Designing a minibinder against a Lewinellaceae four helix bundle protein

The target is a four helix bundle protein from Lewinellaceae, possibly one domain of it: MTINNLPKYELYEEGSQIRRSSKSVKSTLVEGYGRRQYKQDFVKFLIYSLASNDETIDHLENLYRTKSLKEVQIYEDLHKRLITLGKKLNLFLQSVEKYHRSIK

The starting binder is: GIKEKLEELEELLDKLLESEENDEEEVEEVEEVFEEIMESDELSAYTKGYSAVETANVGREMSFKLFEAALKEIDEINEKLDVILIKLGVIPQ

Computed backbone of the complex, before any changes:
Amino acid sequence: MTINNLPKYELYEEGSQIRRSSKSVKSTLVEGYGRRQYKQDFVKFLIYSLASNDETIDHLENLYRTKSLKEVQIYEDLHKRLITLGKKLNLFLQSVEKYHRSIK
Amino acid sequence: GIKEKLEELEELLDKLLESEENDEEEVEEVEEVFEEIMESDELSAYTKGYSAVETANVGREMSFKLFEAALKEIDEINEKLDVILIKLGVIPQ
């Protein structure tokens, strides 16, 4: 790797960010579910997870836009999966906000 | 009635959990049924055919199914992202 190659530097920065944000989707989802006894905690971490998913989509789009990721089929598959995950997370958030009940 | 809609939602969630593909149409179908349930006047008076315990069990089952569906998807996305980032030289093999 060369420090003087701006496209390579941007690739490492964006690649590091997409890896961090996509792992955050999972970690906040897991933490939210672990706190599911408390509706407000559950909702809070699902919102964090959804926000991290939005960041991951943005980073993926940037990798494709800057031609760091060139394979159109790989980009389109991941982009669709992230959009679908966002819809699943939003459905999850809605269900918790409106149907979450303790046993009592 | 609302009971039939809840059973339909459970079946759609089971299908979503078993799907190996990201099918945006399946997610949209679940959202449509969920929105119908949310708009039903019967939800606030929902007692026929179910007890309070049975209603709470359905809610926990929905939460678990949605958690599993989201978790499975992000795990698959992370695996694919790691493959790409290794190819691009961002992370080591």
């Amino acid at each position: 790797m060369t420090i003087n190659n701006l496209p390579k530097y941007e690739l490492y920065e964006e690649g590091s960010q997409i890896r961090r944000s996509s792992k955050s989707v999972k970690s906040t989802l897991v933490e939210g579910y672990g706190r599911r006894q408390y509706k407000q905690d559950f909702v809070k971490f699902l919102i964090y997870s959804l926000a991290s998913n939005d960041e991951t989509i943005d980073h993926l789009e940037n990798l494709y836009r800057t031609k760091s990721l060139k394979e159109v089929q790989i980009y389109e598959d991941l982009h669709k999966r992230l959009i679908t995950l966002g819809k699943k997370l939003n459905l999850f958030l809605q269900s918790v906000e409106k149907y979450h009940r303790s046993i009592k | 009635g609302i009971k039939e809609k809840l059973e339909e939602l459970e079946e759609l969630l089971d299908k979503l959990l078993e799907s190996e593909e990201n099918d945006e149409e399946e997610v949209e179908e679940v959202e449509e049924v969920f929105e119908e349930i949310m708009e039903s006047d019967e939800l606030s008076a929902y007692t026929k055919g179910y007890s309070a315990v049975e209603t709470a069990n359905v809610g926990r089952e929905m939460s678990f199914k949605l958690f599993e569906a989201a978790l499975k998807e992000i795990d698959e996305i992370n695996e694919k992202l790691d493959v790409i980032l290794i190819k691009l030289g961002v992370i080591p093999q």

All structures and effects on binding here are computed estimates, untested by experiment.

The first candidate makes the swaps E24F and E28H in the binder's second helix, where both glutamates form salt bridges with target K87. The pair is predicted to leave binding about unchanged. F24 lies against target K80, I83, T84 and K87, while H28 finds no steady partner. New packing may offset the lost charge pairs.

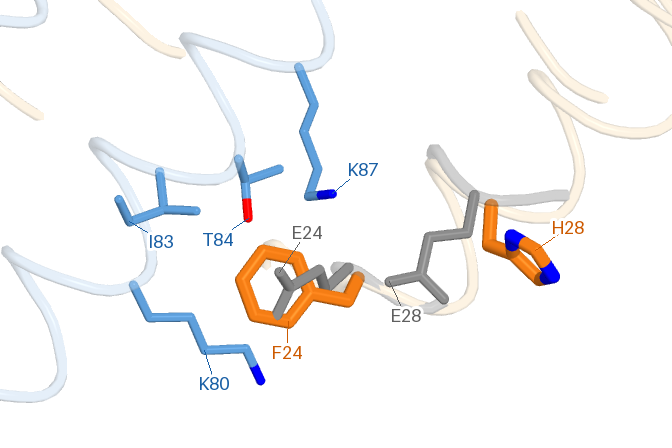
E24F and E28H near target K80, I83, T84 and K87, with old side chains gray, new ones orange and target residues blue. Each close-up shows one of several predicted models, with close polar atoms joined by dashes; the discussion ignores those that don't recur across predictions.

Next come N22W and A69D, at residues that graze target K80 and K88 respectively. So edited, the binder is expected to bind about as strongly. W22 spreads over target T84, K87, K88 and L91, and D69 pairs with target K88. Binder L16 and V27 lose contacts there, perhaps cancelling the gain.

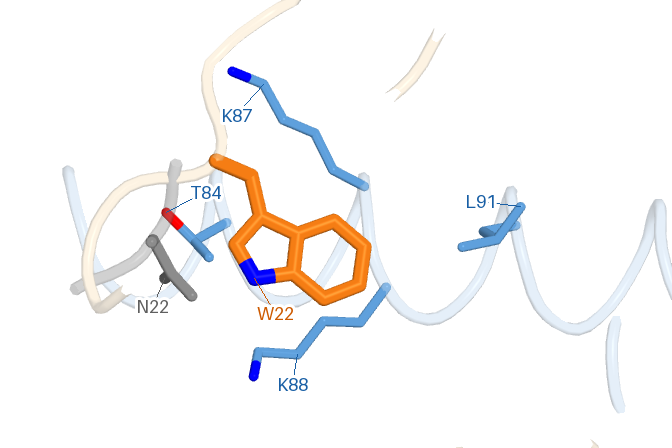
N22W near target T84, K87, K88 and L91, with the old binder overlaid on the new pose.

Another candidate combines I37V, F67V, E73F and E76K. I37 brushes target Y99, F67 rests on target L29, V30, Y33 and F92, both glutamates pair with target R81, and E73 also pairs with target K88. In the model, this set seems to hurt binding badly. No reliable pose emerges. Shrinking a hydrophobic side chain while removing acids and adding lysine beside a positive patch may be too much at once.

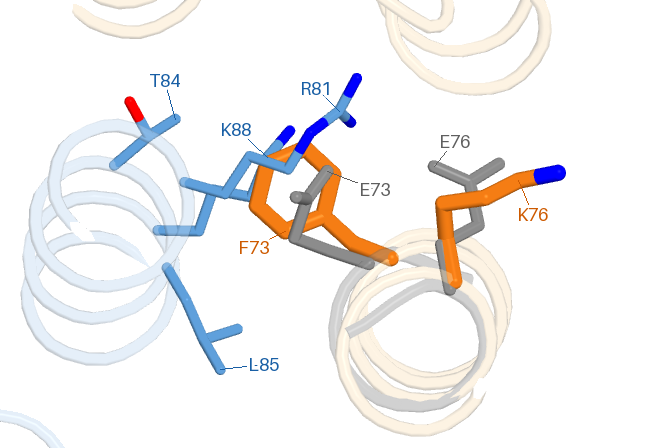
E73F and E76K near target R81, L85 and K88.

M38W, L43S, L66K and L81W alter binder residues touching the target at K98 and Y99, at Y99, at L91 and F92, and at I18 and L78, respectively. As a result, predicted affinity roughly holds. W81 reaches further, to target T56, L60 and L82, and hydrogen bonds to target S22, suggesting room for a large ring. That may balance the packing lost at the other swapped positions.

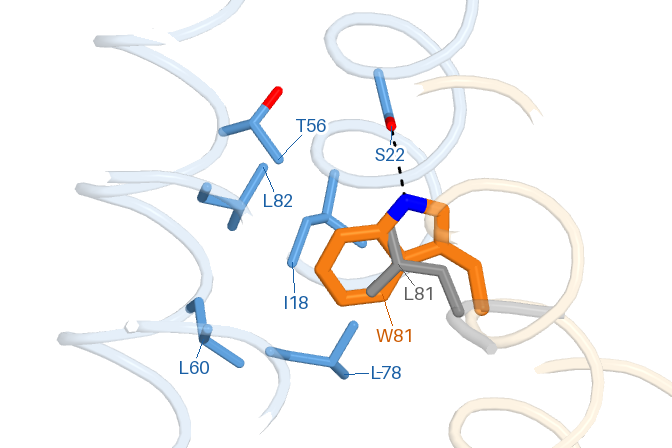
L81W among target I18, S22, T56, L60, L78 and L82.

I77R and D82S replace an isoleucine nestled against target R81, L82 and L85 and an aspartate paired with target R19. Following these swaps, computed binding is greatly reduced. The model cannot place the binder with confidence. Arginine likely suits neither the leucines nor the positive charge of target R81, and serine cannot keep the salt bridge.

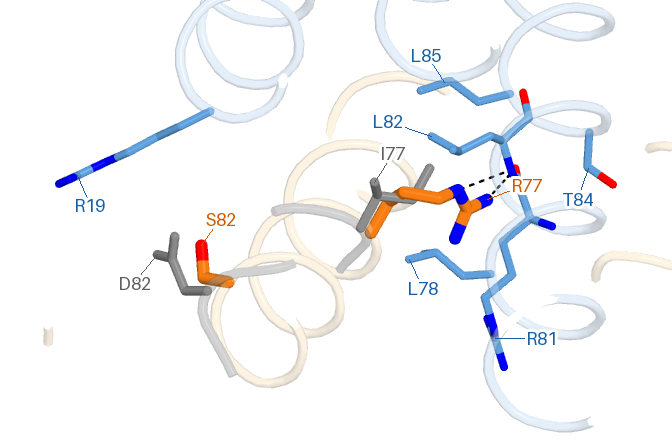
I77R and D82S near target R19, R81, L82 and L85.

The binder is next changed by M62L and L66P, where M62 contacts target Y99 and L66 contacts target L91 and F92. What follows is a large predicted impairment. The pose shifts, L62 loses its partner and P66 keeps only target F92. Proline lacks a backbone amide hydrogen and probably distorts the binder's fourth helix.

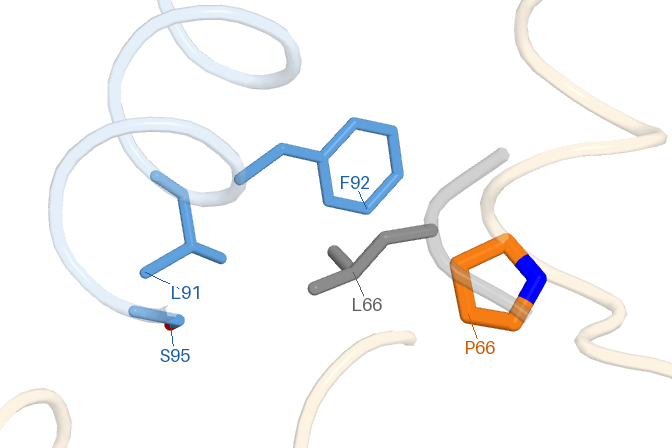
L66P near target L91, F92 and S95.

L16V and E73N shorten a leucine lying on target K88 and the glutamate that bridges target R81 and K88. They are predicted to leave binding much the same. Both new residues only skim the target, while binder N22 gains a hydrogen bond to target K88. The E73 salt bridges appear dispensable here.

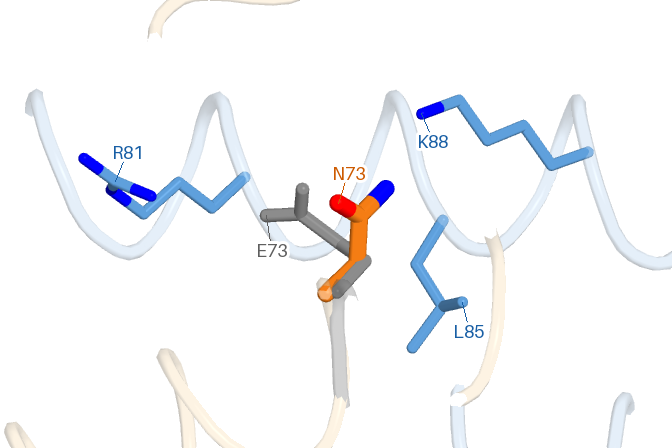
E73N near target R81, L85 and K88.

S63 makes slight contact with target Y33, F42 and F92, as A69 does with target K88. With S63D and A69I, the binder is expected to bind more strongly. D63 fits against target F42 and F92 and hydrogen bonds to target H100, while I69 packs along target K88. Both plausibly fill underused space, though their contributions cannot be separated. This candidate replaces the starting binder as the current lead.

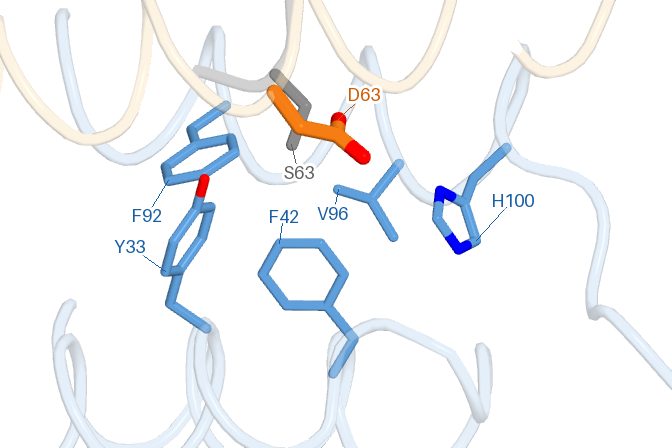
S63D near target Y33, F42, F92 and H100.

On that lead, F34W enlarges a ring lying on target L91, Q94 and S95, and E76D shortens the acid paired with target R81. The swaps seem not to matter much for modelled binding. W34 adds packing on target Y99 and a hydrogen bond to target Q94. D76 keeps its charge but loses steady contact, so the effects may cancel.

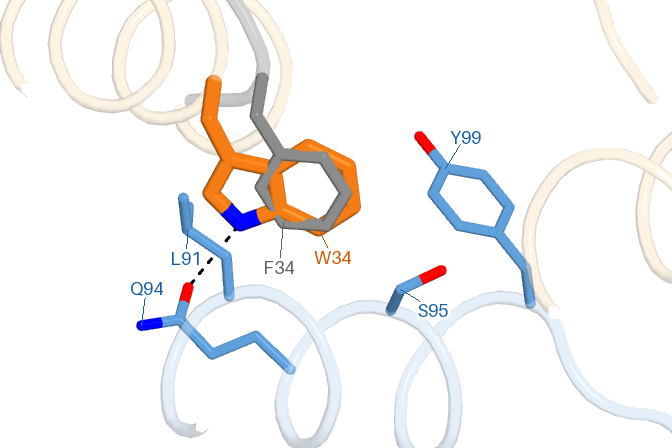
F34W near target L91, Q94, S95 and Y99.

E24Q and F67W change a glutamate now just grazing target K80 and T84 and the ring on target L29, V30, Y33 and F92. Predicted affinity holds about level. Q24 leans on target K80 and W67 keeps the same partners, so extra ring size apparently adds little.

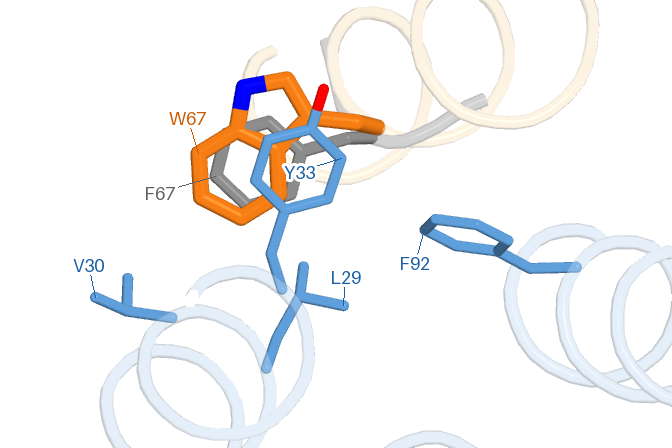
F67W near target L29, V30, Y33 and F92.

A70V and L81I affect an alanine in light contact with target L29, L85 and L89 and the leucine on target I18 and L78. Following them, computed binding is essentially unaltered. V70 packs on target L29, K88 and L89, and I81 keeps the leucine's partners. The contacts do not explain why the added packing brings no gain.

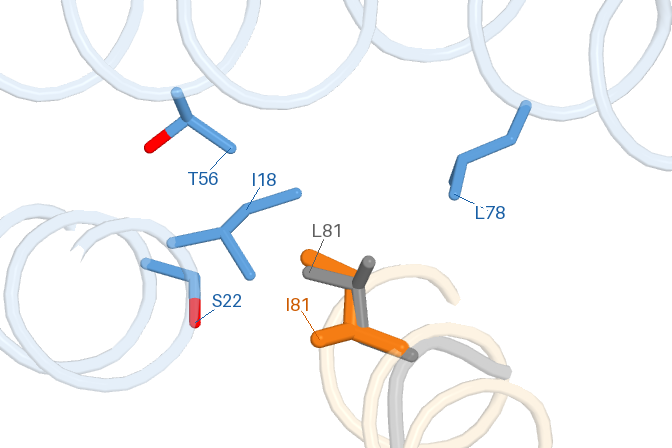
L81I near target I18, S22, T56 and L78.

The next candidate carries E24Q, E31F, E76F and V90P. E24 skims target K80 and T84, E31 lies on target K87 and L91, E76 pairs with target R81, and V90 covers target L11, Y12 and G15. The predicted result is impaired binding. F76 meets target R81 without a salt bridge, P90 loses target G15, and binder D23 and K80 also lose their salt bridges. Stripping acids from a binder facing so many basic residues may be costly.

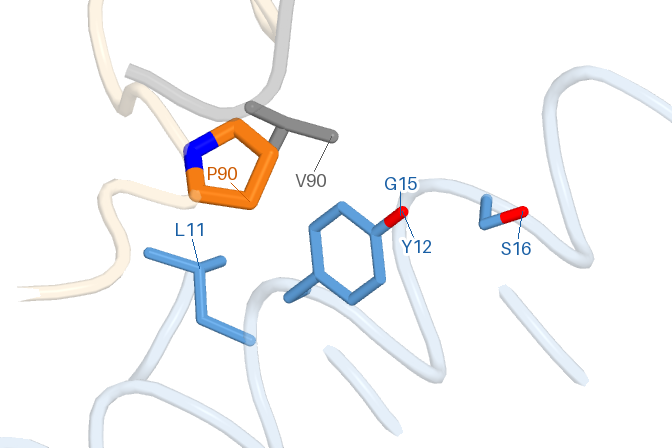
V90P near target L11, Y12, G15 and S16.

D63M, A70L, L71V and L85F all fall in the fourth helix. D63 hydrogen bonds to target H100, A70 brushes target L29, L85 and L89, L71 rests on target K26, and L85 lies on target I18 and R19. Together the swaps weaken predicted binding. L70 and F85 gain packing, but M63 gives up target F42 and H100, and V71 makes only faint contact. Added bulk seemingly fails to cover these losses.

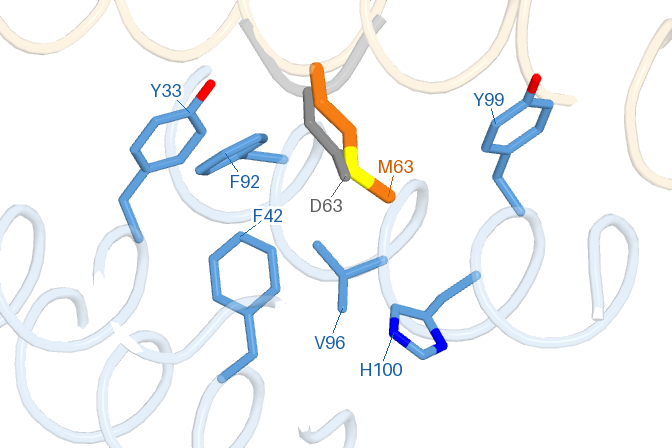
D63M near target F42, F92, V96 and H100.

E31Q and V58T replace the glutamate on target K87 and L91 and a valine with no steady target contact. This candidate is expected to bind about as strongly as the current lead. Q31 hydrogen bonds to target Q94 instead, and T58 reaches target Y99, probably an even trade.

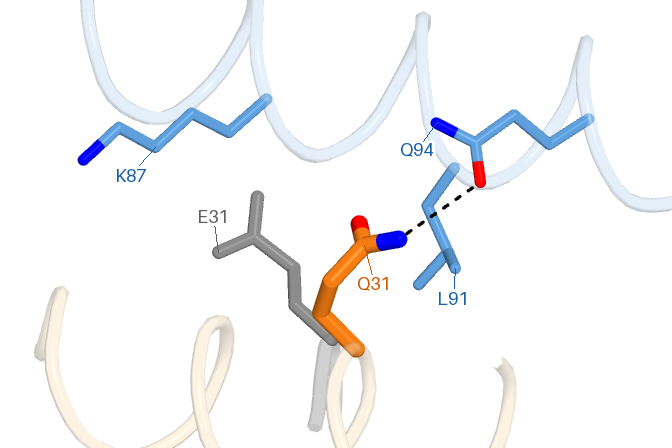
E31Q near target K87, L91 and Q94.

E24L and K80R change the glutamate grazing target K80 and T84 and a binder lysine that pairs with target D77 beside target R81. The swaps seem to help modelled binding. L24 packs on target K80 and K87, likely along their hydrocarbon stems, and binder E31 gains a salt bridge to target K87. R80 keeps the lysine's contacts. Both swaps join the current lead.

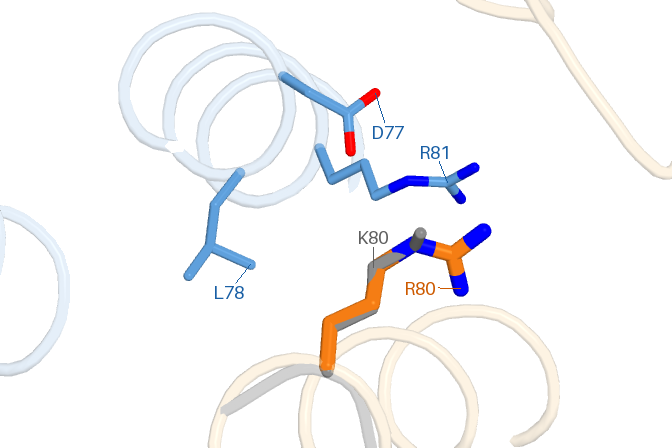
K80R near target D77, L78 and R81.

L43F, Y50E, G59A and F67L come next. L43 skims target Y99, Y50 and G59 have no steady target partners, and F67 sits on target L29, V30, Y33 and F92. As a result of these swaps, predicted affinity increases. F43 packs on target Y99, A59 brushes target Y99 and H100, E50 stays clear, and L67 loses only target V30. Binder T55 also reaches target R101. A closer fit around target Y99 and a steadier helix with alanine are plausible causes, though no swap is isolated. The whole set is carried into the current lead.

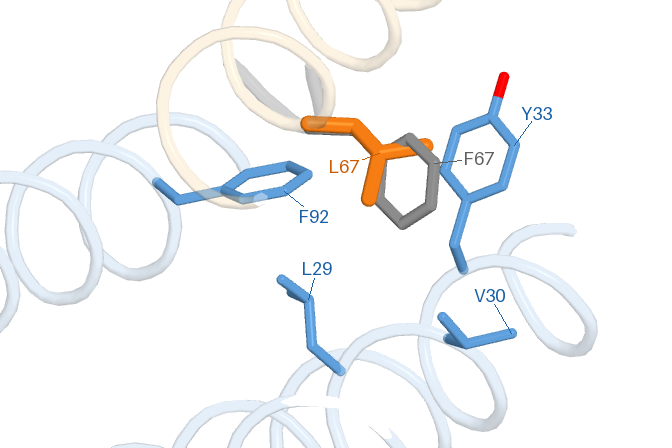
F67L near target L29, V30, Y33 and F92.

L66I and I69V alter binder residues on target L91 and F92 and on target K88, respectively. Following these conservative swaps, computed binding is sharply reduced. I66 loses target L91, V69 stays on target K88, and binder E28, E31 and T55 lose packing. The contacts hardly explain so large a drop, since L66K also gives up target L91. Isoleucine's branching near the backbone may fit poorly at position 66.

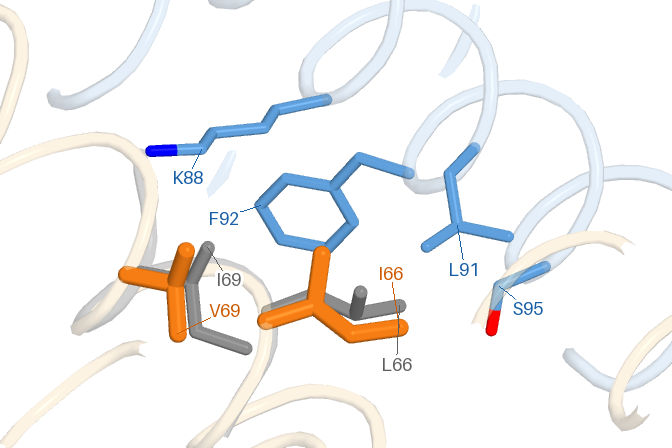
L66I and I69V near target K88, L91 and F92.

L6A trims a leucine that grazes target Y99, and E76Q neutralizes the partner of target R81. What follows is a predicted loss of binding strength. A6 has no steady contact, and Q76 offers target R81 a hydrogen bond in place of the salt bridge. Since E76D is tolerated, negative charge here may matter, although L6A could also loosen the binder's fold.

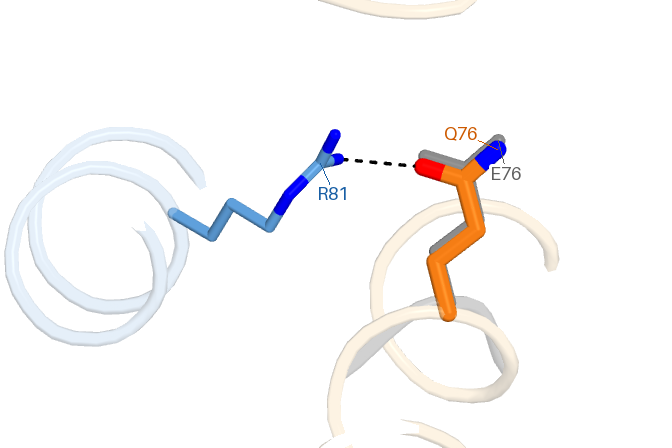
E76Q beside target R81.

S51G changes a loop serine with no steady target contact, and R80K restores lysine at the position paired with target D77. They leave predicted binding about unchanged. G51 remains free of the target and K80 keeps the salt bridge, suggesting that either basic residue serves and that the earlier gain owes more to E24L.

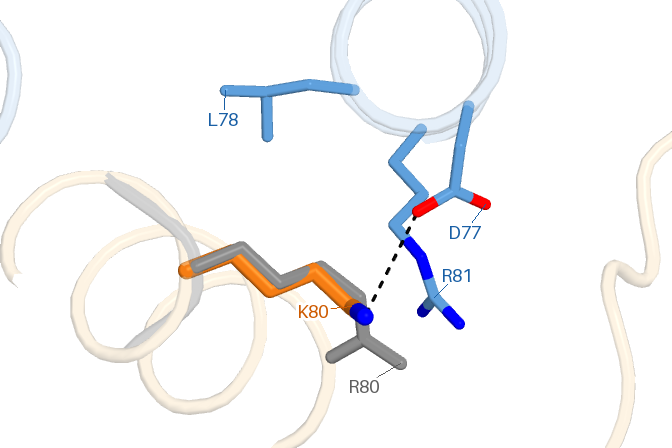
R80K near target D77, L78 and R81.

The best design overall, predicted to bind far better than the start, carries E24L, L43F, Y50E, G59A, S63D, F67L, A69I and K80R: GIKEKLEELEELLDKLLESEENDLEEVEEVEEVFEEIMESDEFSAYTKGESAVETANVAREMDFKLLEIALKEIDEINERLDVILIKLGVIPQ

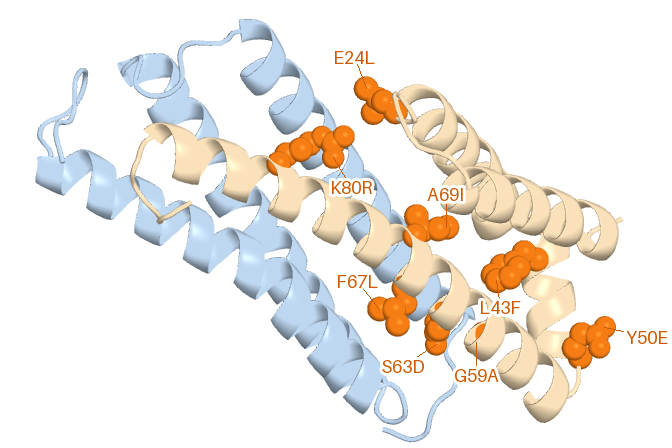
The final complex, with the target pale blue, the binder pale orange and side chains that differ from the start as orange spheres.

The predictions favor a long binder helix presenting hydrophobic side chains at 66, 67, 74, 77, 81 and 85, flanked by acids at 75, 76 and 82 facing target K26, R81 and R19. Binder positions 34, 67 and 81 tolerate larger rings, while 66 fares best as leucine. Improved candidates bring aspartate at 63 for target H100, phenylalanine at 43 for target Y99, and aliphatic residues at 24 and 69 along the target's lysines. Binder position 80 takes lysine or arginine opposite target D77.

The predictions disfavor proline or isoleucine at binder position 66, arginine at 77, and losing the negative charge at 76. Each of these appears only alongside other swaps, so the blame remains an inference.